# Side chains at a nanobody interface with an alkene monooxygenase subunit

The target is the gamma subunit of the oxygenase component of a bacterial alkene monooxygenase system.

Target sequence: MSLFPIVGRFVGDFVPHLVAVDTSDTIDQIAEKVAVHTVGRRLPPDPTATGYEVLLDGETLDGGATLEAIMTKREMLPLQWFDVRFKK

Starting nanobody, numbered sequentially along the chain: QVQLVETGGGLVQPGGSLRLSCTASGFISDDYMENWVRQAPGKGLEWLSGIDTREGTISYADSVKGRFTISRDNAKNTLYLQMNSLQPDDTAVYFCARADIWRSGGRVSYKRYWGQGTQVTVSS

Co-folded model of the target and the binder:
Amino acid sequence: MSLFPIVGRFVGDFVPHLVAVDTSDTIDQIAEKVAVHTVGRRLPPDPTATGYEVLLDGETLDGGATLEAIMTKREMLPLQWFDVRFKK
Amino acid sequence: QVQLVETGGGLVQPGGSLRLSCTASGFISDDYMENWVRQAPGKGLEWLSGIDTREGTISYADSVKGRFTISRDNAKNTLYLQMNSLQPDDTAVYFCARADIWRSGGRVSYKRYWGQGTQVTVSS
């Protein structure tokens, strides 16, 4: 499996991060890799959340899909912006 | 507009070394993320290494860890990739890629930039 660089930003944070993810990661796993930079630091955990949502170009991604599967359906260049937010 | 220009590619024998440079010019952000990416003949893009300037974090792909070193000269706004122990499998076009981060009015946005690439050929 290959590392892939994304720009990950948790909604509500002003600080995006360069996050190296694996093409075999699920969208939920990517959400966790982005969230650790913000949740419990600049933003508190949300006890009412049922997980995270990941948005690509404004569209919510299937949390169970792999990054590789997403990349098969669309061209994705390194440093793709991913937004992550609490799922409620 | 930002322009990225890669230089330093060329022909080298197996086991040799090269240093690639990527100079950024134009209206650039103080907050950015820089990367080296390559594309071998007939293959997709392969990420090699990146720097996140806010975090100061540097990371490498396993395929190049220990052989390649990413660095930068802030005064020259130039990103480097020192490549040692080059092998034929390292033959590719090498690109620098950059995401500049902008903050205004409570919003965060970015722009991505790519260089034209520089050819590295490792052959006897």
């Amino acid at each position: 499996m290959s590392l892939f660089p994304i720009v990950g930003r948790f909604v509500g944070d002003f600080v995006p991060h360069l996050v190296a993810v694996d093409t075999s990661d699920t969208i939920d796993q990517i959400a966790e890799k982005v969230a650790v930079h913000t949740v419990g630091r600049r933003l508190p955990p949300d006890p009412t959340a049922t997980g995270y949502e990941v948005l690509l170009d404004g569209e919510t991604l299937d949390g169970g899909a792999t990054l590789e599967a997403i990349m098969t359906k669309r061209e994705m260049l390194p440093l793709q912006w991913f937004d992550v937010r609490f799922k409620k | 507009q930002v322009q990225l220009v890669e230089t330093g590619g060329g022909l080298v024998q197996p086991g040799g070394s090269l240093r690639l440079s990527c100079t950024a010019s134009g209206f650039i952000s103080d907050d950015y993320m820089e990367n080296w990416v390559r594309q071998a003949p007939g293959k997709g893009l392969e990420w090699l290494s990146g720097i996140d300037t806010r975090e100061g974090t540097i990371s490498y792909a396993d395929s190049v860890k220990g052989r390649f070193t990413i660095s930068r000269d802030n005064a020259k706004n130039t990103l480097y990739l020192q490549m040692n122990s080059l092998q034929p499998d390292d033959t590719a076009v090498y690109f620098c890629a950059r995401a500049d981060i902008w903050r205004s009015g409570g919003r965060v946005s970015y722009k991505r930039y790519w260089g034209q690439g520089t050819q590295v050929t490792v052959s006897s």

All structures and binding outcomes here are computed predictions, and none has been measured experimentally.

## CDR3 position 110 and the CDR2 loop

The first mutant carries Y110→R in the binder's CDR3, and predicted affinity falls relative to its parent, the starting design. Y110 lies against target V7 and W81 and hydrogen bonds to the backbone of target L79 and W81. With arginine, the binder cannot be placed reliably. A charged group is probably a poor partner for these nonpolar side chains.

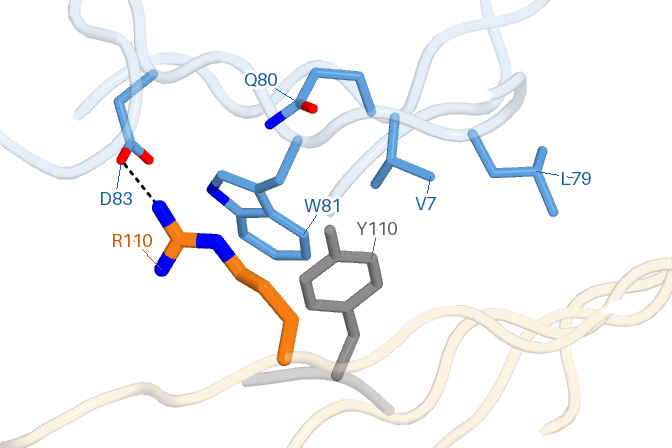
Y110→R beside target V7, L79, Q80, W81 and D83, with the old side chain gray, the new one orange and target residues blue. These views use one predicted model apiece and draw its polar contacts as dashes; some don't hold up in repeat predictions, and the text doesn't count them.

With Y110→P, predicted affinity falls sharply, and again no dependable complex emerges. Proline likely cannot span the distance to target V7 and W81, and its ring restricts the backbone, which may distort CDR3.

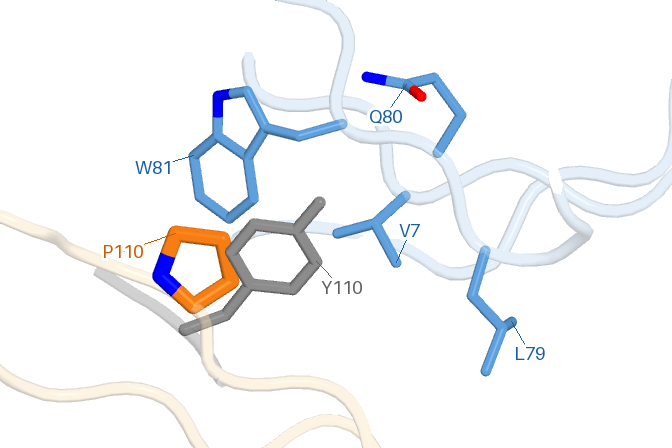
Y110→P with target V7, L79, Q80 and W81.

Pairing I51→Y in CDR2 with Y110→I is disfavored by the calculation. In the parent, I51 only grazes target L18, while the mutant's position on the target is uncertain. Isoleucine at 110 is nonpolar but may be too short and branched to replace the ring, although the effects of the two mutations cannot be separated.

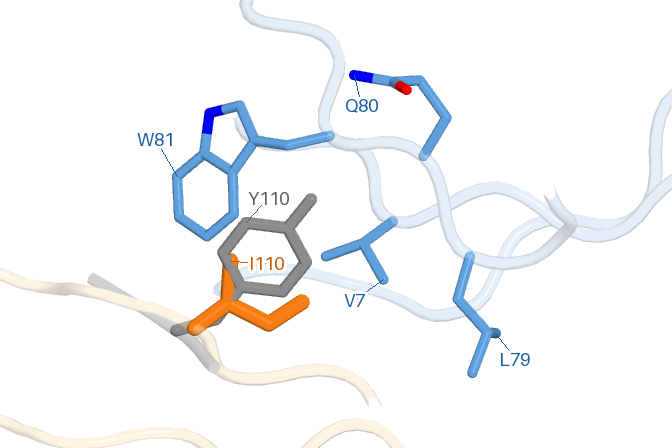
Y110→I near target V7, L79, Q80 and W81.

The next mutant combines D52→N in CDR2 with R103→L in CDR3, and predicted binding is greatly reduced. The parent's D52 rests against target L18 and hydrogen bonds to its backbone, while R103 bonds to the backbone of target F14. Both mutations remove a charge, and a leucine side chain cannot hydrogen bond. With no trustworthy model of this complex, either or both could be responsible.

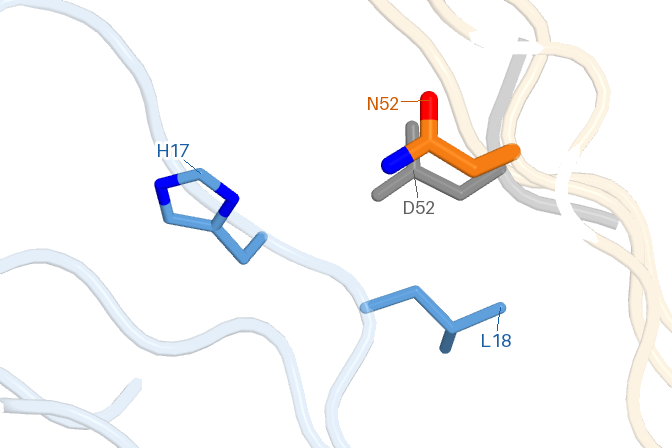
D52→N beside target H17 and L18, with the mutant laid onto the parent's pose.

## CDR1 and CDR3 around target V7 and P16

M33→F in CDR1 raises predicted affinity, and this mutant becomes the parent. Methionine touches target V7, P16, H17 and L18, and phenylalanine keeps all of these but P16. Since it finds no new partner, the gain may come from fit: a flat, rigid ring offers a broad nonpolar face and gives up less freedom on binding than a flexible chain does.

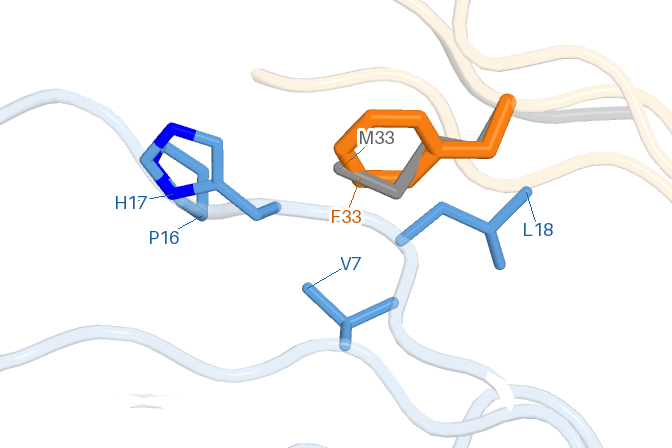
M33→F among target V7, P16, H17 and L18.

I101→F in CDR3 is favored by the calculation and is carried forward. Isoleucine reaches only target P16, whereas phenylalanine also meets V7 and W81, plausibly covering more of this hydrophobic patch.

Contacts shift elsewhere too. The backbone of binder L45 gains a hydrogen bond to target S2, and binder W47 gains a backbone-to-backbone bond with target L3 and contact with F4. Binder D52 no longer rests against target L18.

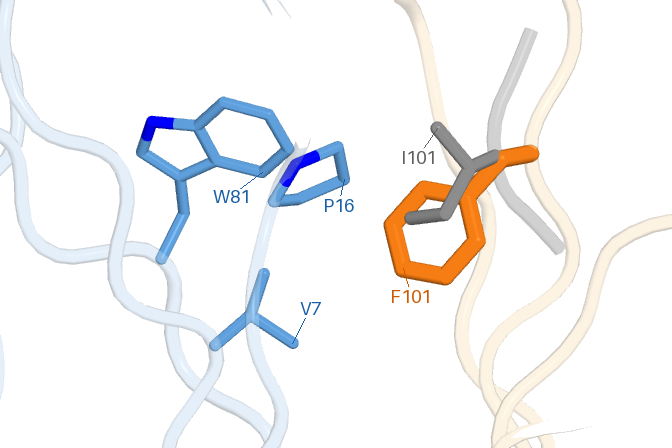
I101→F with target V7, P16 and W81.

With Y32→S in CDR1, predicted binding is improved, so serine joins the parent. Neither residue makes a lasting contact with the target, and the contacts do not explain the gain. An indirect effect on the loop that carries F33 is one possibility.

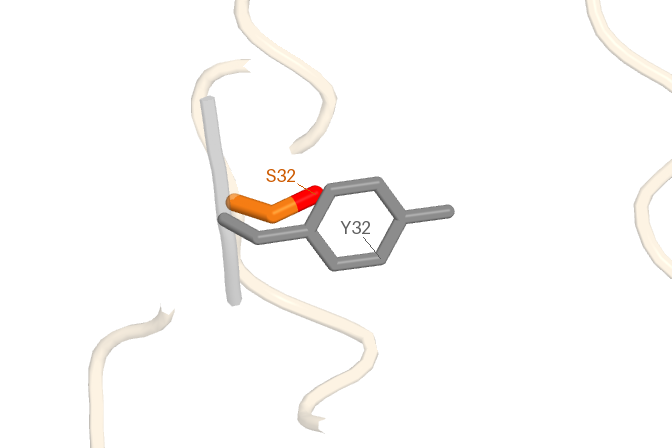
Y32→S, with no target residue close enough to be drawn.

## CDR3 along target F14 and L77 to W81

Y110→H gives a much lower predicted affinity than this parent has. Histidine still touches target W81, but loses V7 and the hydrogen bonds to the target backbone. Binder W47 also loses its bond to target L3 and its contact with F4, although binder N35 picks up target L79. A smaller, more polar ring seems unable to fill the site.

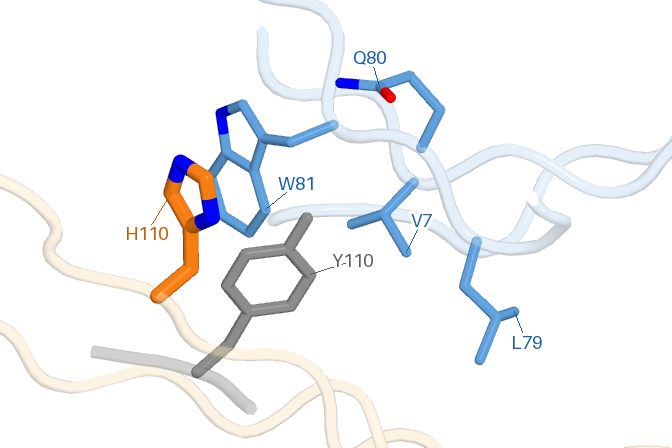
Y110→H beside target V7, L79, Q80 and W81.

R103→D leaves predicted binding essentially unchanged, and the parent keeps arginine. The hydrogen bond to the backbone of target F14 disappears, and aspartate finds no stable partner, so both that bond and the positive charge appear dispensable. This casts some suspicion on D52→N in the earlier double mutant, but the parent differed there, and leucine need not behave like aspartate.

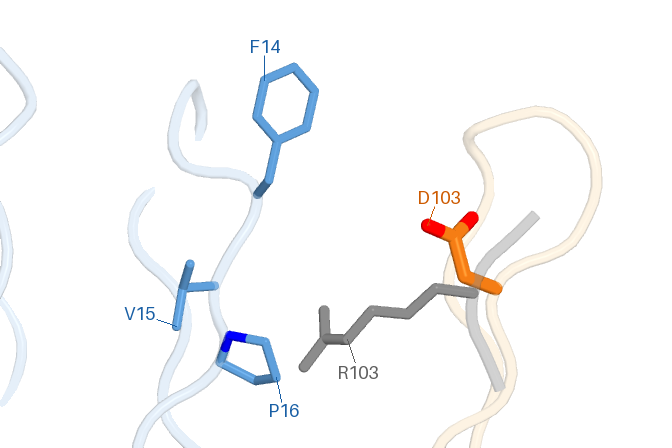
R103→D near target F14, V15 and P16.

The calculation strongly disfavors R112→I. The parent's arginine lies along target L79 and hydrogen bonds to the backbone of target L77 and P78. Isoleucine retains only the L79 contact. In addition, binder Y110 loses target V7, and binder W47 loses its bond to target L3 and contact with F4. Arginine's ability to donate hydrogen bonds to backbone carbonyls may help seat the whole binder.

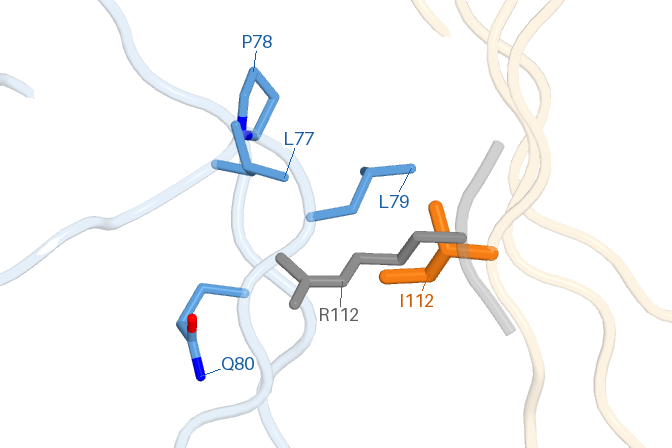
R112→I beside target L77, P78, L79 and Q80.

For Y110→M, predicted affinity is about the same as the parent's, and tyrosine stays. Methionine lacks the hydrogen bonds to the target backbone but still contacts both V7 and W81. Read alongside the other substitutions here, this suggests that position 110 chiefly needs a largely nonpolar side chain long enough to reach both.

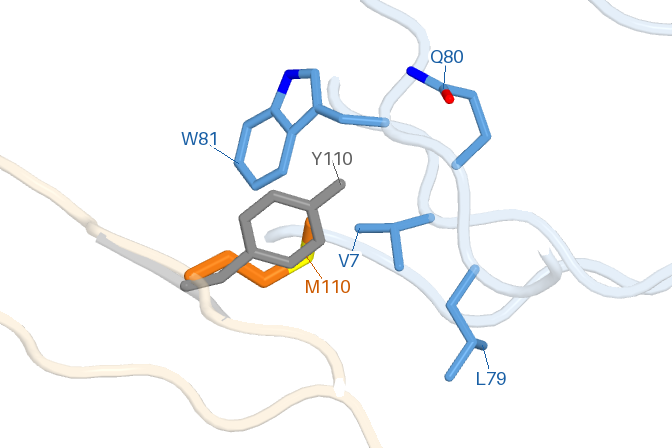
Y110→M with target V7, L79, Q80 and W81.

Predicted affinity falls steeply with R112→W. No convincing bound arrangement is found, so the new contacts are unknown. A rigid, bulky indole probably cannot reproduce arginine's bonds to the backbone of target L77 and P78, in keeping with the isoleucine result.

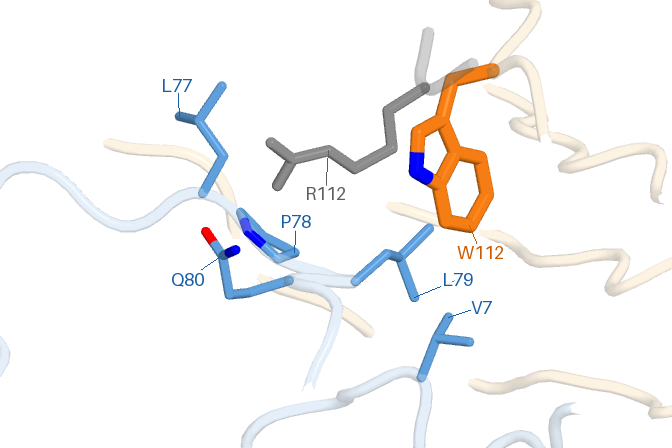
R112→W near target V7, L77, P78, L79 and Q80.

## Binder positions 33 and 99 near target V7

F33→I lowers predicted affinity. In the current parent, F33 contacts target V7, P16, H17 and L18, whereas isoleucine reaches only H17 and L18. Binder Y110 loses touch with target V7 as well. Hydrophobic character alone seems insufficient when a short, branched side chain leaves part of the patch uncovered.

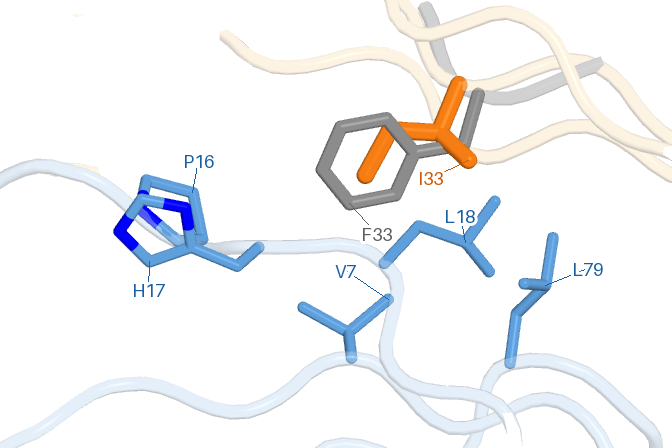
F33→I among target V7, P16, H17, L18 and L79.

With A99→F in CDR3, predicted binding is greatly reduced. Alanine touches only target L79, while phenylalanine adds V7 and W81, and binder V108 also settles against target W81. However, binder F101 and Y110 both lose target V7, and Y110 loses its bond to the backbone of target L79. The new ring probably crowds out well-placed neighbors, which is why added contacts must be weighed against those they displace.

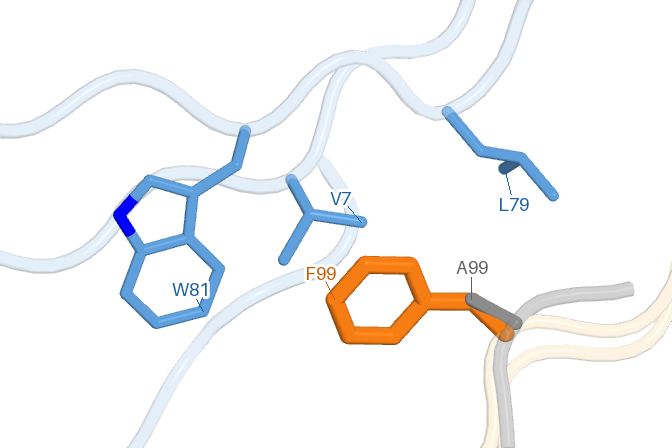
A99→F with target V7, L79 and W81.

## The CDRs facing target F14 to L18

The mutant with E55→Q in CDR2 and V108→M in CDR3 has a higher predicted affinity, and both mutations pass into the parent. V108 only brushes target F14 and W81, while the longer methionine nestles against P16 and W81. Position 55 stays peripheral, with glutamate skimming target H17 and glutamine skimming V15 and H17. Closer packing at 108 is a plausible explanation, but neither mutation is tested alone, so the gain belongs to the pair.

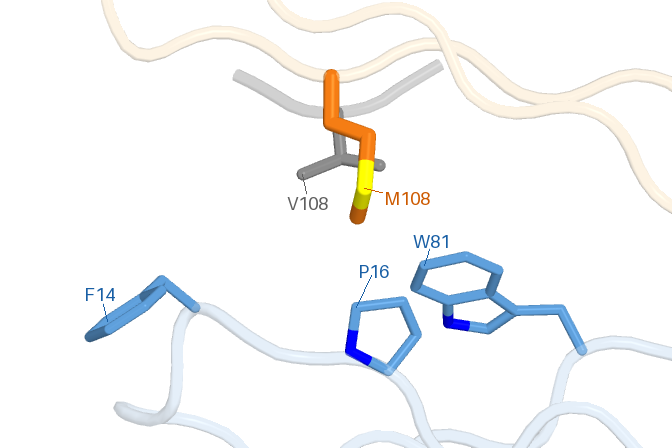
V108→M beside target F14, P16 and W81.

F33→Y is strongly disfavored by the calculation, and phenylalanine stays. Tyrosine keeps the contacts with target V7, P16, H17 and L18 and adds hydrogen bonds to the backbone of P16, H17 and L18. Binder Y110 loses its bond to target L79, but Y110→M suggests that this alone costs little. The contacts thus do not readily explain the drop. Burying the hydroxyl may cost more, through lost water interactions or crowding, than its new bonds repay.

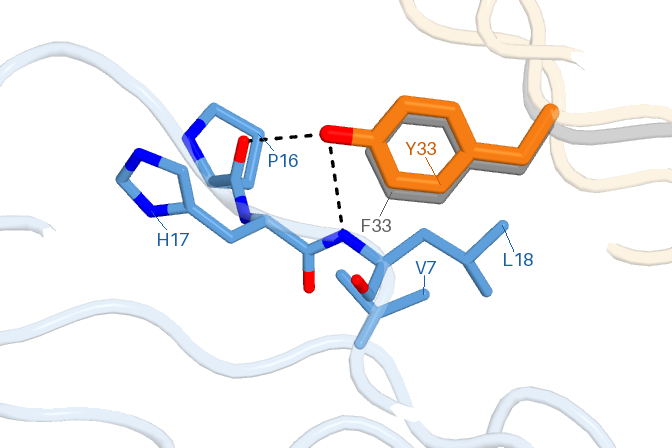
F33→Y among target V7, P16, H17 and L18.

## The whole interface

The best design of the series carries Y32→S, M33→F, E55→Q, I101→F and V108→M. Its predicted affinity is much higher than that of the starting design, and its interface is modelled with confidence.

Final sequence: QVQLVETGGGLVQPGGSLRLSCTASGFISDDSFENWVRQAPGKGLEWLSGIDTRQGTISYADSVKGRFTISRDNAKNTLYLQMNSLQPDDTAVYFCARADFWRSGGRMSYKRYWGQGTQVTVSS

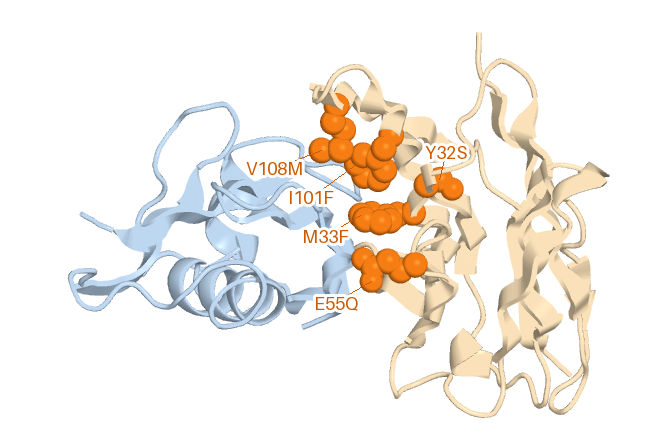
The final complex, with the target pale blue, the binder pale orange and the side chains that differ from the start as orange spheres.

The predictions favor a binder that covers target V7, P16 and W81 with well-fitted nonpolar side chains. That means phenylalanine at 33, which also meets target H17 and L18, phenylalanine at 101, and tyrosine or methionine at 110. Methionine at 108 is favored together with glutamine at 55. Along target L77 to L79, the predictions prefer arginine at 112 to bond with the backbone, and a small alanine at 99.

Binder framework residues L45, E46 and W47, which are never varied, hold the target's N-terminal segment in the model. Serine is preferred to tyrosine at 32 despite having no lasting target contact, and position 103 tolerates a reversal of charge.

The calculations argue against arginine, histidine or proline at 110, isoleucine or tryptophan at 112, a bulky ring at 99, and either isoleucine or an added hydroxyl at 33. They also disfavor I51→Y with Y110→I, and D52→N with R103→L, each judged only as a pair. On this target, predicted binding appears to benefit most from nonpolar bulk that fills available space without displacing its neighbors.